Researcher: A glutamate juts from one of the target's helices, with the nanobody's binding loops gathered around it. The target is a DUF4142 domain-containing protein from Nostoc, or possibly one domain of it.

Target sequence: MHEVSKQTIETAQKHAQKSIEHSKEVQELGKSLQTDDQIEPEQKERIEAYGETMHEHAQKFEELAHRLIKDPSTDVFSEVVEEHIKVNQAHIEATKEFQKIEPPA

Starting nanobody: QVQLVESGGGLVQPGGSLRLSCAASRSIRGINSVGWYRQAPGKERESVASHKVGGPIEYADSVKGRFTISRDNAKNTVYLQMNSLKPEDTAVYYCTTRYLFEEEESWGQGTQVTVSS

A model of the two together, with the target as the first chain:
């Protein structure tokens, strides 16, 4: 059984904590926009859905990153990477939604 | 890259009021935090008011109860309402924003506020 390095574990922990913070910021901004009459209801729903998805996977990422401390196997690390990728995918989709919001001419 | 333009500064007598505006070149719907800073001649820049979405509004002790930060997404503008102005409020006031997916704050060029008899 191969073990991942201490540096890899530390990096995973830092990225997981950052992912949690970013997902919470997406959710809070999405909440603040729910009463904005100039944003289409469907866009509000997509923002909320991507924020929820991002947070869900960020929580799993953090859980697995903590598990990696106790079991630094490449099998656990593979699960960490899978959840990190899902967080990043949701982050990209949330970014696209916010970029569609245009300033006044 | 966002451009921020402050306006609404000027000369005012003690006890007067001013409302500063900060117009943004990008939709402010995407900002995670907004703030106002000021710098008087020969002094360090100081935070006057700030608001991170989801958190409490923070004010400097010297302005609590007199200044109010706000925003209007539809007008794409951030505001600082300044009441009961004092000579010590004289400074250049700067608007700052940080957008959700960016690490750096953006700053305007500032607007002069002068409180004098």
């Amino acid at each position: 059984m191969h073990e991942v390095s201490k540096q890899t574990i530390e990096t995973a922990q830092k990225h997981a904590q950052k992912s949690i913070e970013h997902s919470k910021e997406v959710q809070e901004l999405g909440k603040s926009l729910q009463t904005d009459d100039q944003i289409e209801p469907e866009q509000k729903e997509r923002i909320e859905a991507y924020g929820e998805t991002m947070h869900e996977h960020a929580q799993k990422f953090e859980e697995l990153a903590h598990r990696l401390i106790k079991d630094p196997s490449t099998d656990v690390f593979s699960e960490v990477v899978e959840e990190h990728i899902k967080v990043n995918q949701a982050h990209i989709e949330a970014t696209k939604e916010f970029q569609k919001i245009e300033p006044p001419a | 890259q966002v451009q921020l333009v402050e306006s609404g500064g000027g000369l005012v007598q003690p006890g007067g009021s001013l409302r500063l505006s900060c117009a943004a070149s990008r939709s402010i719907r995407g900002i995670n935090s907004v703030g106002w800073y000021r710098q008087a001649p020969g002094k360090e820049r100081e935070s006057v008011a700030s608001h991170k979405v989801g958190g409490p509004i923070e004010y400097a002790d010297s302005v609590k109860g007199r200044f109010t930060i706000s925003r209007d997404n539809a007008k794409n503008t951030v505001y600082l309402q300044m009441n009961s102005l004092k000579p010590e409020d004289t400074a250049v006031y700067y608007c700052t924003t940080r957008y959700l997916f960016e690490e750096e704050e953006s700053w305007g060029q500032g607007t002069q506020v002068t409180v004098s008899s």

Modeller: That is the target's Glu25, with numbering sequential along each chain rather than by an antibody scheme. All structures and binding outcomes here are computational estimates, and none has been measured.

Researcher: The starting design is the running best. Its Arg29, in CDR1, rests against the target's Leu33, Asp36, Ile39 and Ile101, forming a salt bridge with Asp36 and a hydrogen bond to Gln38. How does R29N stack up?

Modeller: Behind it in predicted binding. The mutant has no reliable placement on the target. Asparagine is short and neutral, so it probably cannot both cover the hydrophobic residues and reach Asp36.

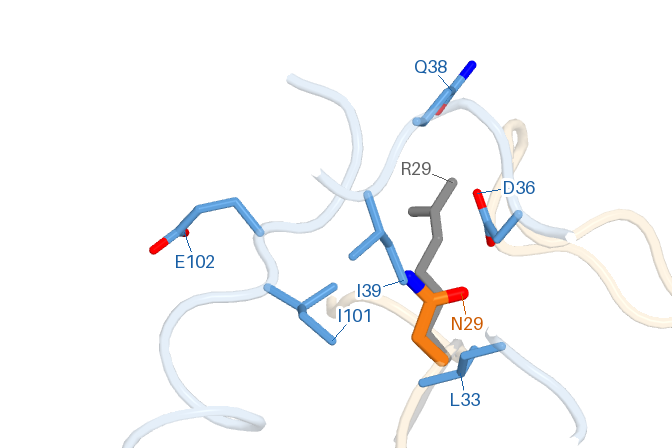
R29N overlaid on the earlier pose near the target's Leu33, Asp36, Gln38, Ile39 and Ile101, with the old side chain gray, the new one orange and target residues blue. Each close-up shows one of several predicted models, with close polar atoms joined by dashes; the text counts only contacts that most of the models share.

Researcher: The binder's Lys52, in CDR2, lies against the target's Glu25 and forms a salt bridge with it. Is binding impaired by K52N?

Modeller: Yes, it is predicted to be, and the mutant's position is uncertain. The likely cost is the lost positive partner for Glu25.

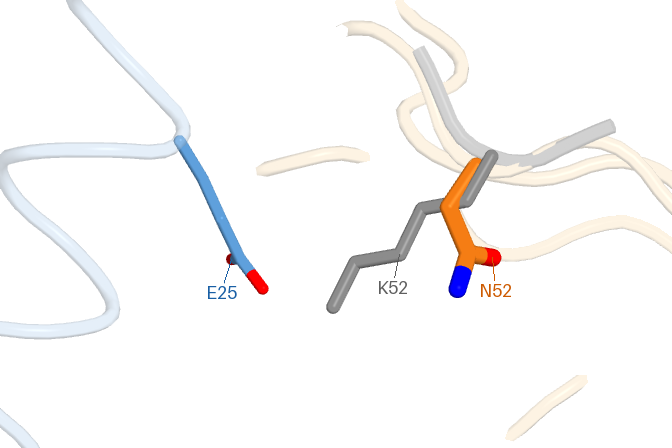
K52N beside the target's Glu25.

Researcher: Next door, the binder's Val53 touches the target's Glu28 and Leu29. How should V53P rank against the running best?

Modeller: Below it in modelled binding, with no dependable pose. Proline restricts the backbone and removes its amide hydrogen, which may distort CDR2 right beside Lys52.

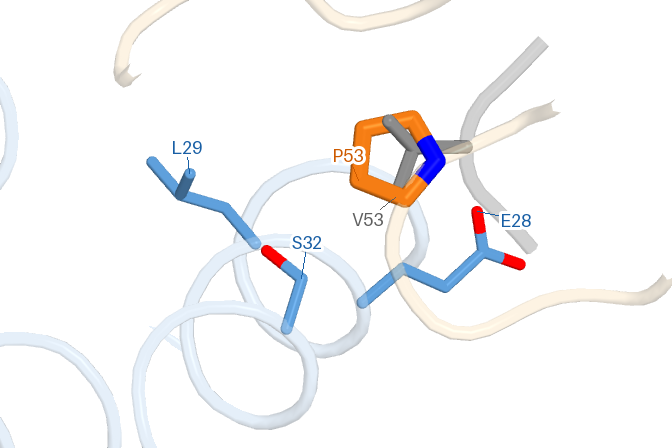
V53P with the target's Glu28, Leu29 and Ser32.

Researcher: The binder's Asn32, in CDR1, also sits against the target's Glu25. What happens if we go with N32D?

Modeller: Predicted binding gets weaker, and no clear arrangement emerges. Aspartate keeps the shape but puts a negative charge beside Glu25, so repulsion is a plausible cause. The starting design remains the running best.

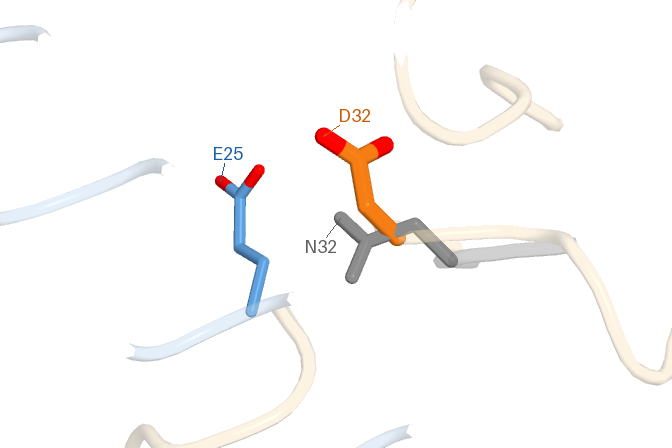
N32D beside the target's Glu25.

Researcher: In CDR3, the binder's Phe101 lies across the target's Val26, His91, Ala94 and Thr95. How does F101G compare?

Modeller: It comes out ahead in predicted binding and becomes the running best. Gly101 only grazes His91 and Thr95, and the binder's Leu100 loses contact with the target's Glu25. Lost contacts don't explain a gain, but perhaps the ring crowds this surface, or glycine lets the loop bend more comfortably.

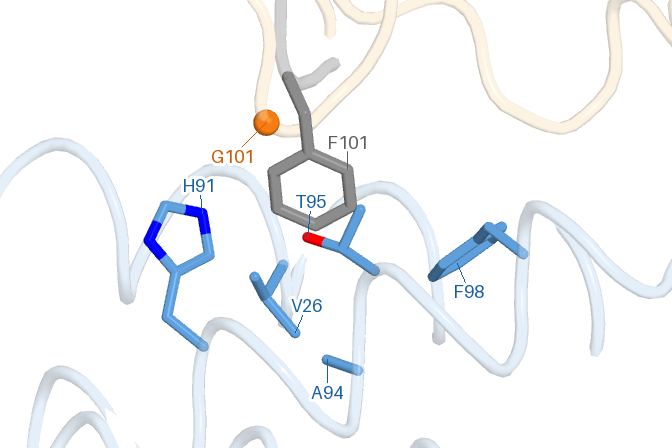
F101G facing the target's Val26, His91, Ala94, Thr95 and Phe98.

Researcher: With F101G carried forward, the binder's Arg29 still touches the target's Leu33, Ile39 and Ile101 and pairs with Asp36. Does R29S impair binding?

Modeller: Yes, severely in the prediction, and the mutant has no trustworthy pose. Serine is probably too small to replace either arginine's long nonpolar stem or its charged tip.

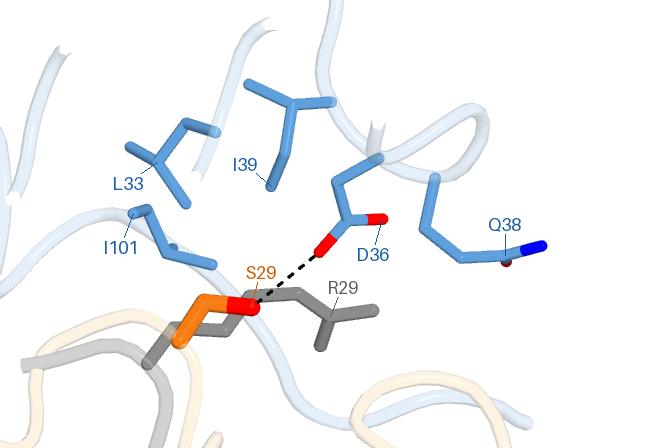
R29S with the target's Leu33, Asp36, Gln38, Ile39 and Ile101.

Researcher: Back to the binder's Val53, against the target's Glu28 and Leu29. Where should V53R rank?

Modeller: Far below the running best in computed binding, with its placement unresolved. A positive charge near Glu28 looks attractive, but this spot seems to need compact hydrophobic contact with Leu29, which long, charged arginine supplies poorly.

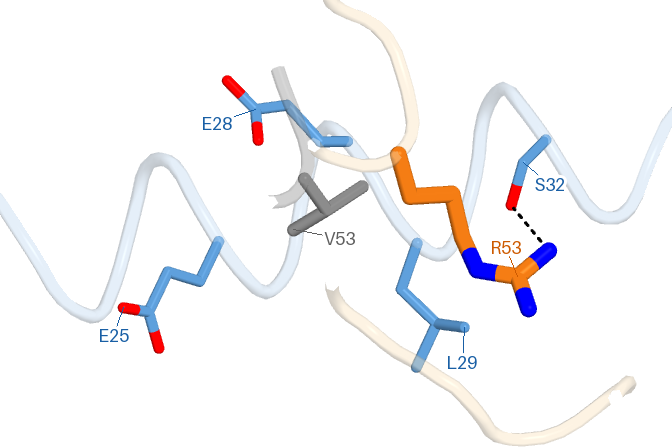
V53R near the target's Glu25, Glu28, Leu29 and Ser32.

Researcher: The binder's Gly54, in CDR2, just brushes the target's Glu28. What happens with G54N?

Modeller: Predicted binding is roughly unchanged, so Gly54 stays. Asn54 hydrogen bonds to the backbone of the target's Glu21 and touches Glu25. Those gains may be offset by giving up bonds to water, or by losing glycine's backbone freedom.

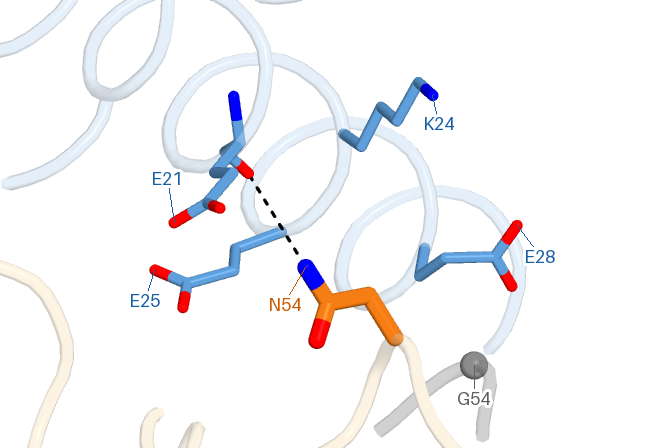
G54N with the target's Glu21, Lys24, Glu25 and Glu28.

Researcher: The binder's Leu100, in CDR3, nestles against the target's Val26, Leu29 and Phe98. How does L100Y stack up?

Modeller: Far behind in predicted binding, and no convincing complex forms in the model. This hydrophobic patch between helices probably fits leucine closely, while tyrosine brings a larger, flat ring and a hydroxyl that needs a polar partner.

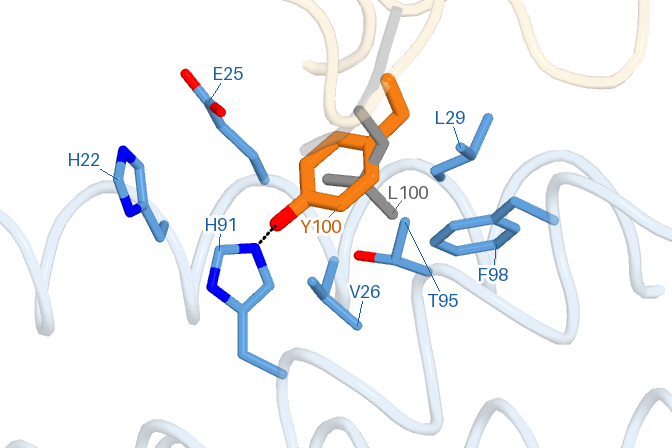
L100Y among target residues including Val26, Leu29, His91 and Phe98.

Researcher: The binder's Glu105, further along CDR3, has no lasting contact with the target. Is binding impaired by E105L?

Modeller: Not at all; it is predicted to be enhanced, and E105L joins F101G in the running best. Leu105 makes no lasting contact either, though the binder's Arg29 regains its hydrogen bond to the target's Gln38. The effect appears indirect, perhaps through loop shape or less negative charge facing an acidic target.

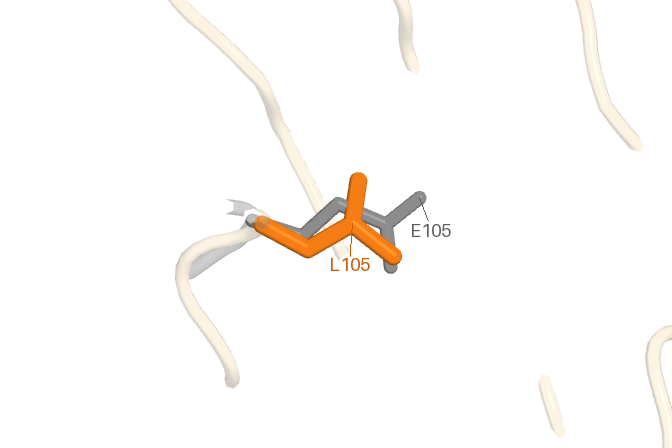
E105L, with no target residue close enough to draw.

Researcher: The binder's Ile31, in CDR1, only skims the target's Leu29. How should I31V rank?

Modeller: Above the running best in predicted binding, so it is kept alongside F101G and E105L. Val31 still skims Leu29, while the binder's Asn32 loses contact with the target's Glu25, and framework Asn76 with the target's Pro103. The contacts don't account for the improvement; a smaller side chain may help CDR1 settle.

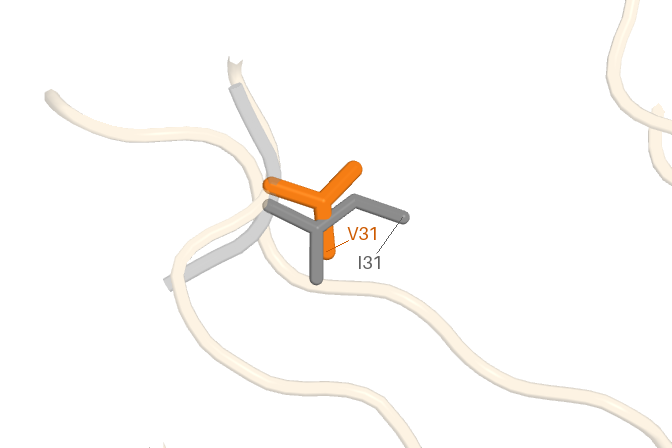
I31V, with no target residue near enough to show.

Researcher: The binder's Arg29 now has its hydrophobic contacts, its salt bridge to the target's Asp36 and its hydrogen bond to Gln38. What happens with R29L?

Modeller: Predicted binding gets much weaker. Leu29 still meets the target's Leu33, Ile39 and Ile101, but the links to Asp36 and Gln38 are gone. That suggests hydrophobic contact alone is insufficient here, and that arginine's charged tip matters greatly.

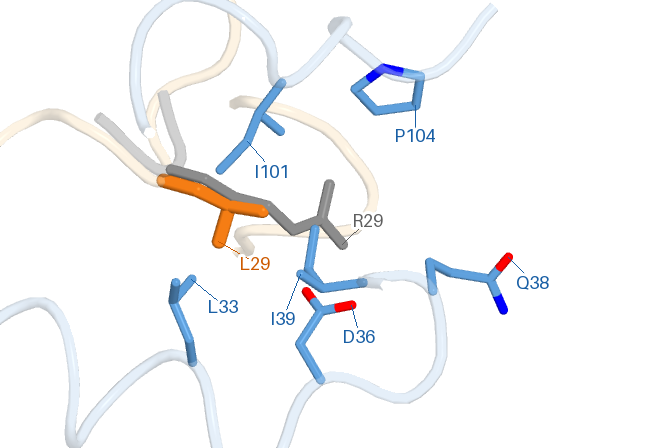
R29L with the target's Leu33, Asp36, Gln38, Ile39, Ile101 and Pro104.

Researcher: The binder's Tyr99, in CDR3, has no consistent contact with the target. How does Y99F compare with the running best?

Modeller: Roughly level in computed binding, so Tyr99 stays. Phe99 also makes no consistent contact, although the binder's Asn32 touches the target's Glu25 again. The hydroxyl seems to contribute little.

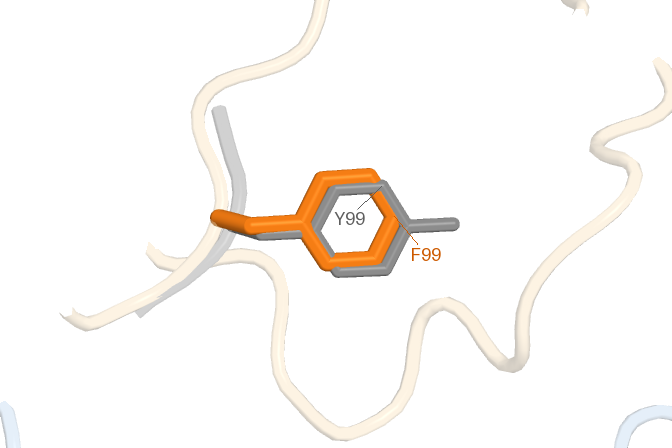
Y99F, with no target residue within drawing range.

Researcher: On this newer background, the binder's Arg29 spans the target's Leu33, Ile39 and Ile101 and bonds to Asp36 and Gln38. Is binding impaired by R29S here?

Modeller: Yes, heavily by prediction, and again the pose is unreliable. E105L and I31V apparently cannot make up for the lost reach and charge.

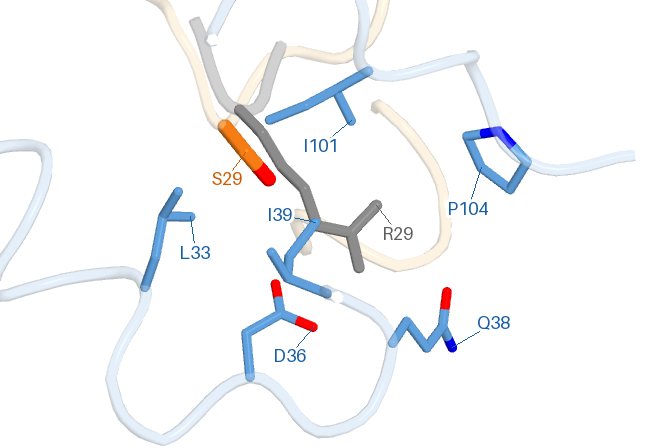
R29S overlaid on the earlier pose near the target's Leu33, Asp36, Gln38, Ile39 and Ile101.

Researcher: The binder's Gly101 makes only glancing contact with the target's His91 and Thr95. Where should G101L rank?

Modeller: Far below the running best in modelled binding. Leu101 does press against His91 and Thr95, but the binder's Arg29 loses its packing against the target's Asp36. Both phenylalanine and leucine fare worse than glycine here, so bulk may shift the whole nanobody, or the loop may need glycine's flexibility.

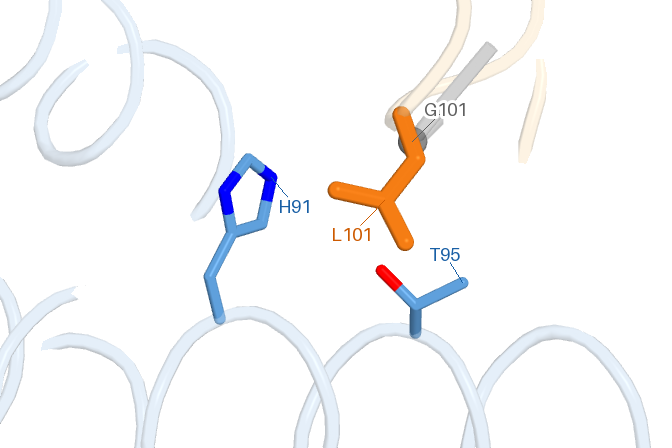
G101L against the target's His91 and Thr95.

Researcher: The binder's Val53 still rests on the target's Glu28 and Leu29. What happens with V53I?

Modeller: Very little changes in predicted binding, and valine is retained. Ile53 keeps both contacts and reaches the target's Glu25, which the binder's Asn32 also touches again. Unlike proline or arginine, isoleucine preserves valine's branched, hydrophobic character, which probably explains the tolerance.

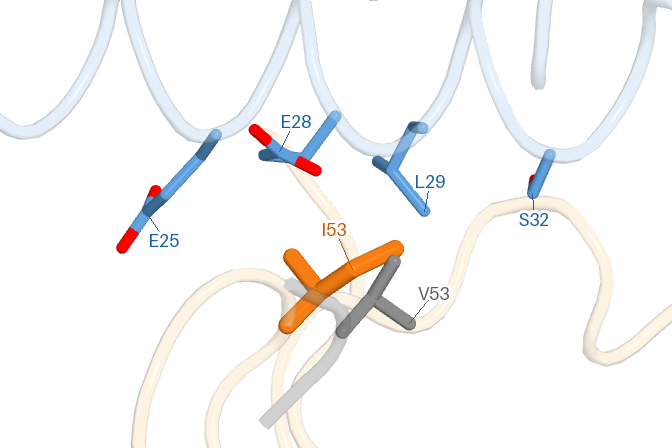
V53I with the target's Glu25, Glu28, Leu29 and Ser32.

Researcher: The binder's Glu103, in CDR3, holds no stable contact with the target. How does E103P stack up?

Modeller: About level in predicted binding, so it isn't carried forward. The proline has no stable contact either, though the binder's Ser27 now touches the target's Pro103. Since this substitution also removes a negative charge, charge alone may not explain the gain from E105L.

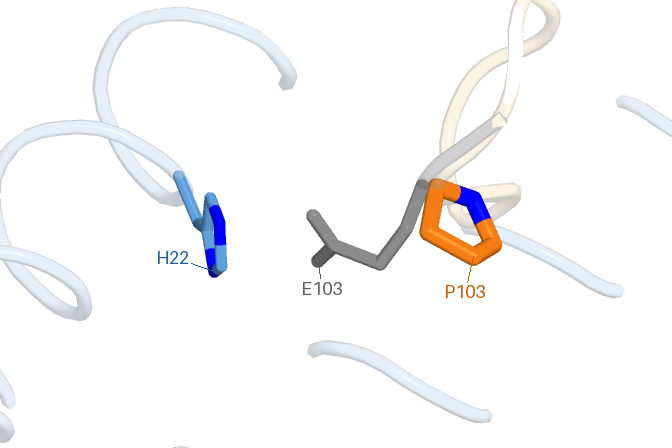
E103P near the target's His22.

Researcher: The binder's Arg29 retains its contacts with the target's Leu33, Asp36, Gln38, Ile39 and Ile101. Does R29N impair binding on this background?

Modeller: Yes, the predicted loss is large, with no credible pose. Like serine and leucine, asparagine lacks the combination of length and positive charge that this site seems to require.

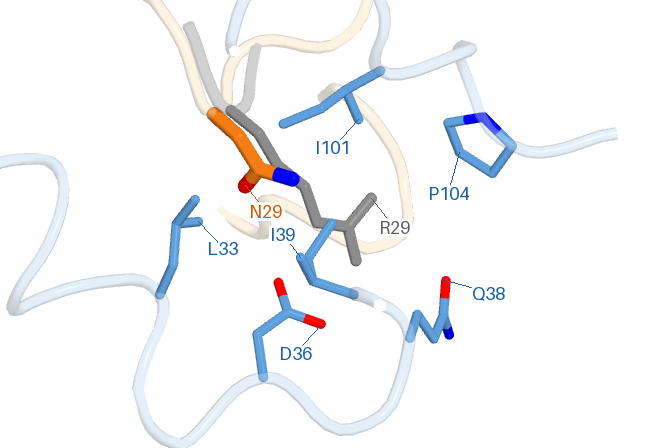
R29N overlaid on the earlier pose near the target's Leu33, Asp36, Gln38, Ile39 and Pro104.

Researcher: Which design is best overall?

Modeller: I31V+F101G+E105L, which is predicted to bind far better than the starting design and has a confidently modelled interface.

Final nanobody: QVQLVESGGGLVQPGGSLRLSCAASRSIRGVNSVGWYRQAPGKERESVASHKVGGPIEYADSVKGRFTISRDNAKNTVYLQMNSLKPEDTAVYYCTTRYLGEEELSWGQGTQVTVSS

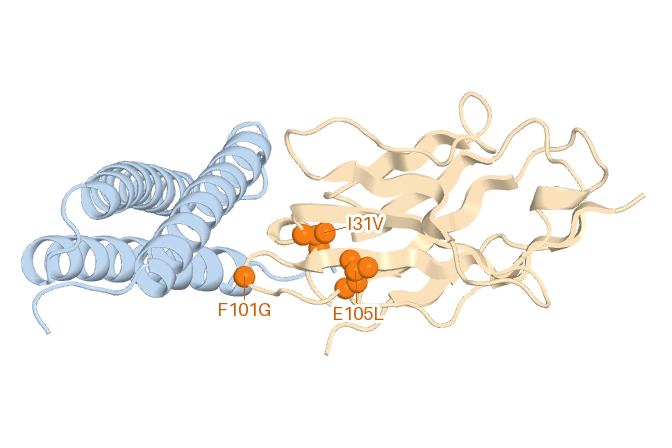
The whole final complex, with the target pale blue, the binder pale orange and the side chains that differ from the start as orange spheres.

Researcher: What does this target want from a binder?

Modeller: The predictions favor positive partners for its acidic residues, combined with closely fitted hydrophobic contacts. The binder's Arg29 should lay its stem across the target's Leu33, Ile39 and Ile101 while its tip engages Asp36 and Gln38. The target's Glu25 is best met by the binder's Lys52 and a neutral Asn32, which hydrogen bonds to it in the final model. The binder's Leu100 suits the target's Val26, Leu29 and Phe98, and binder position 53 takes valine or isoleucine against Glu28 and Leu29.

They also favor glycine at binder position 101, valine at 31 and leucine at 105, although none of these adds direct contact of its own. On the binder, they argue against shorter, uncharged residues at 29 or 52, an acid at 32, proline or arginine at 53, tyrosine at 100, and bulk at 101.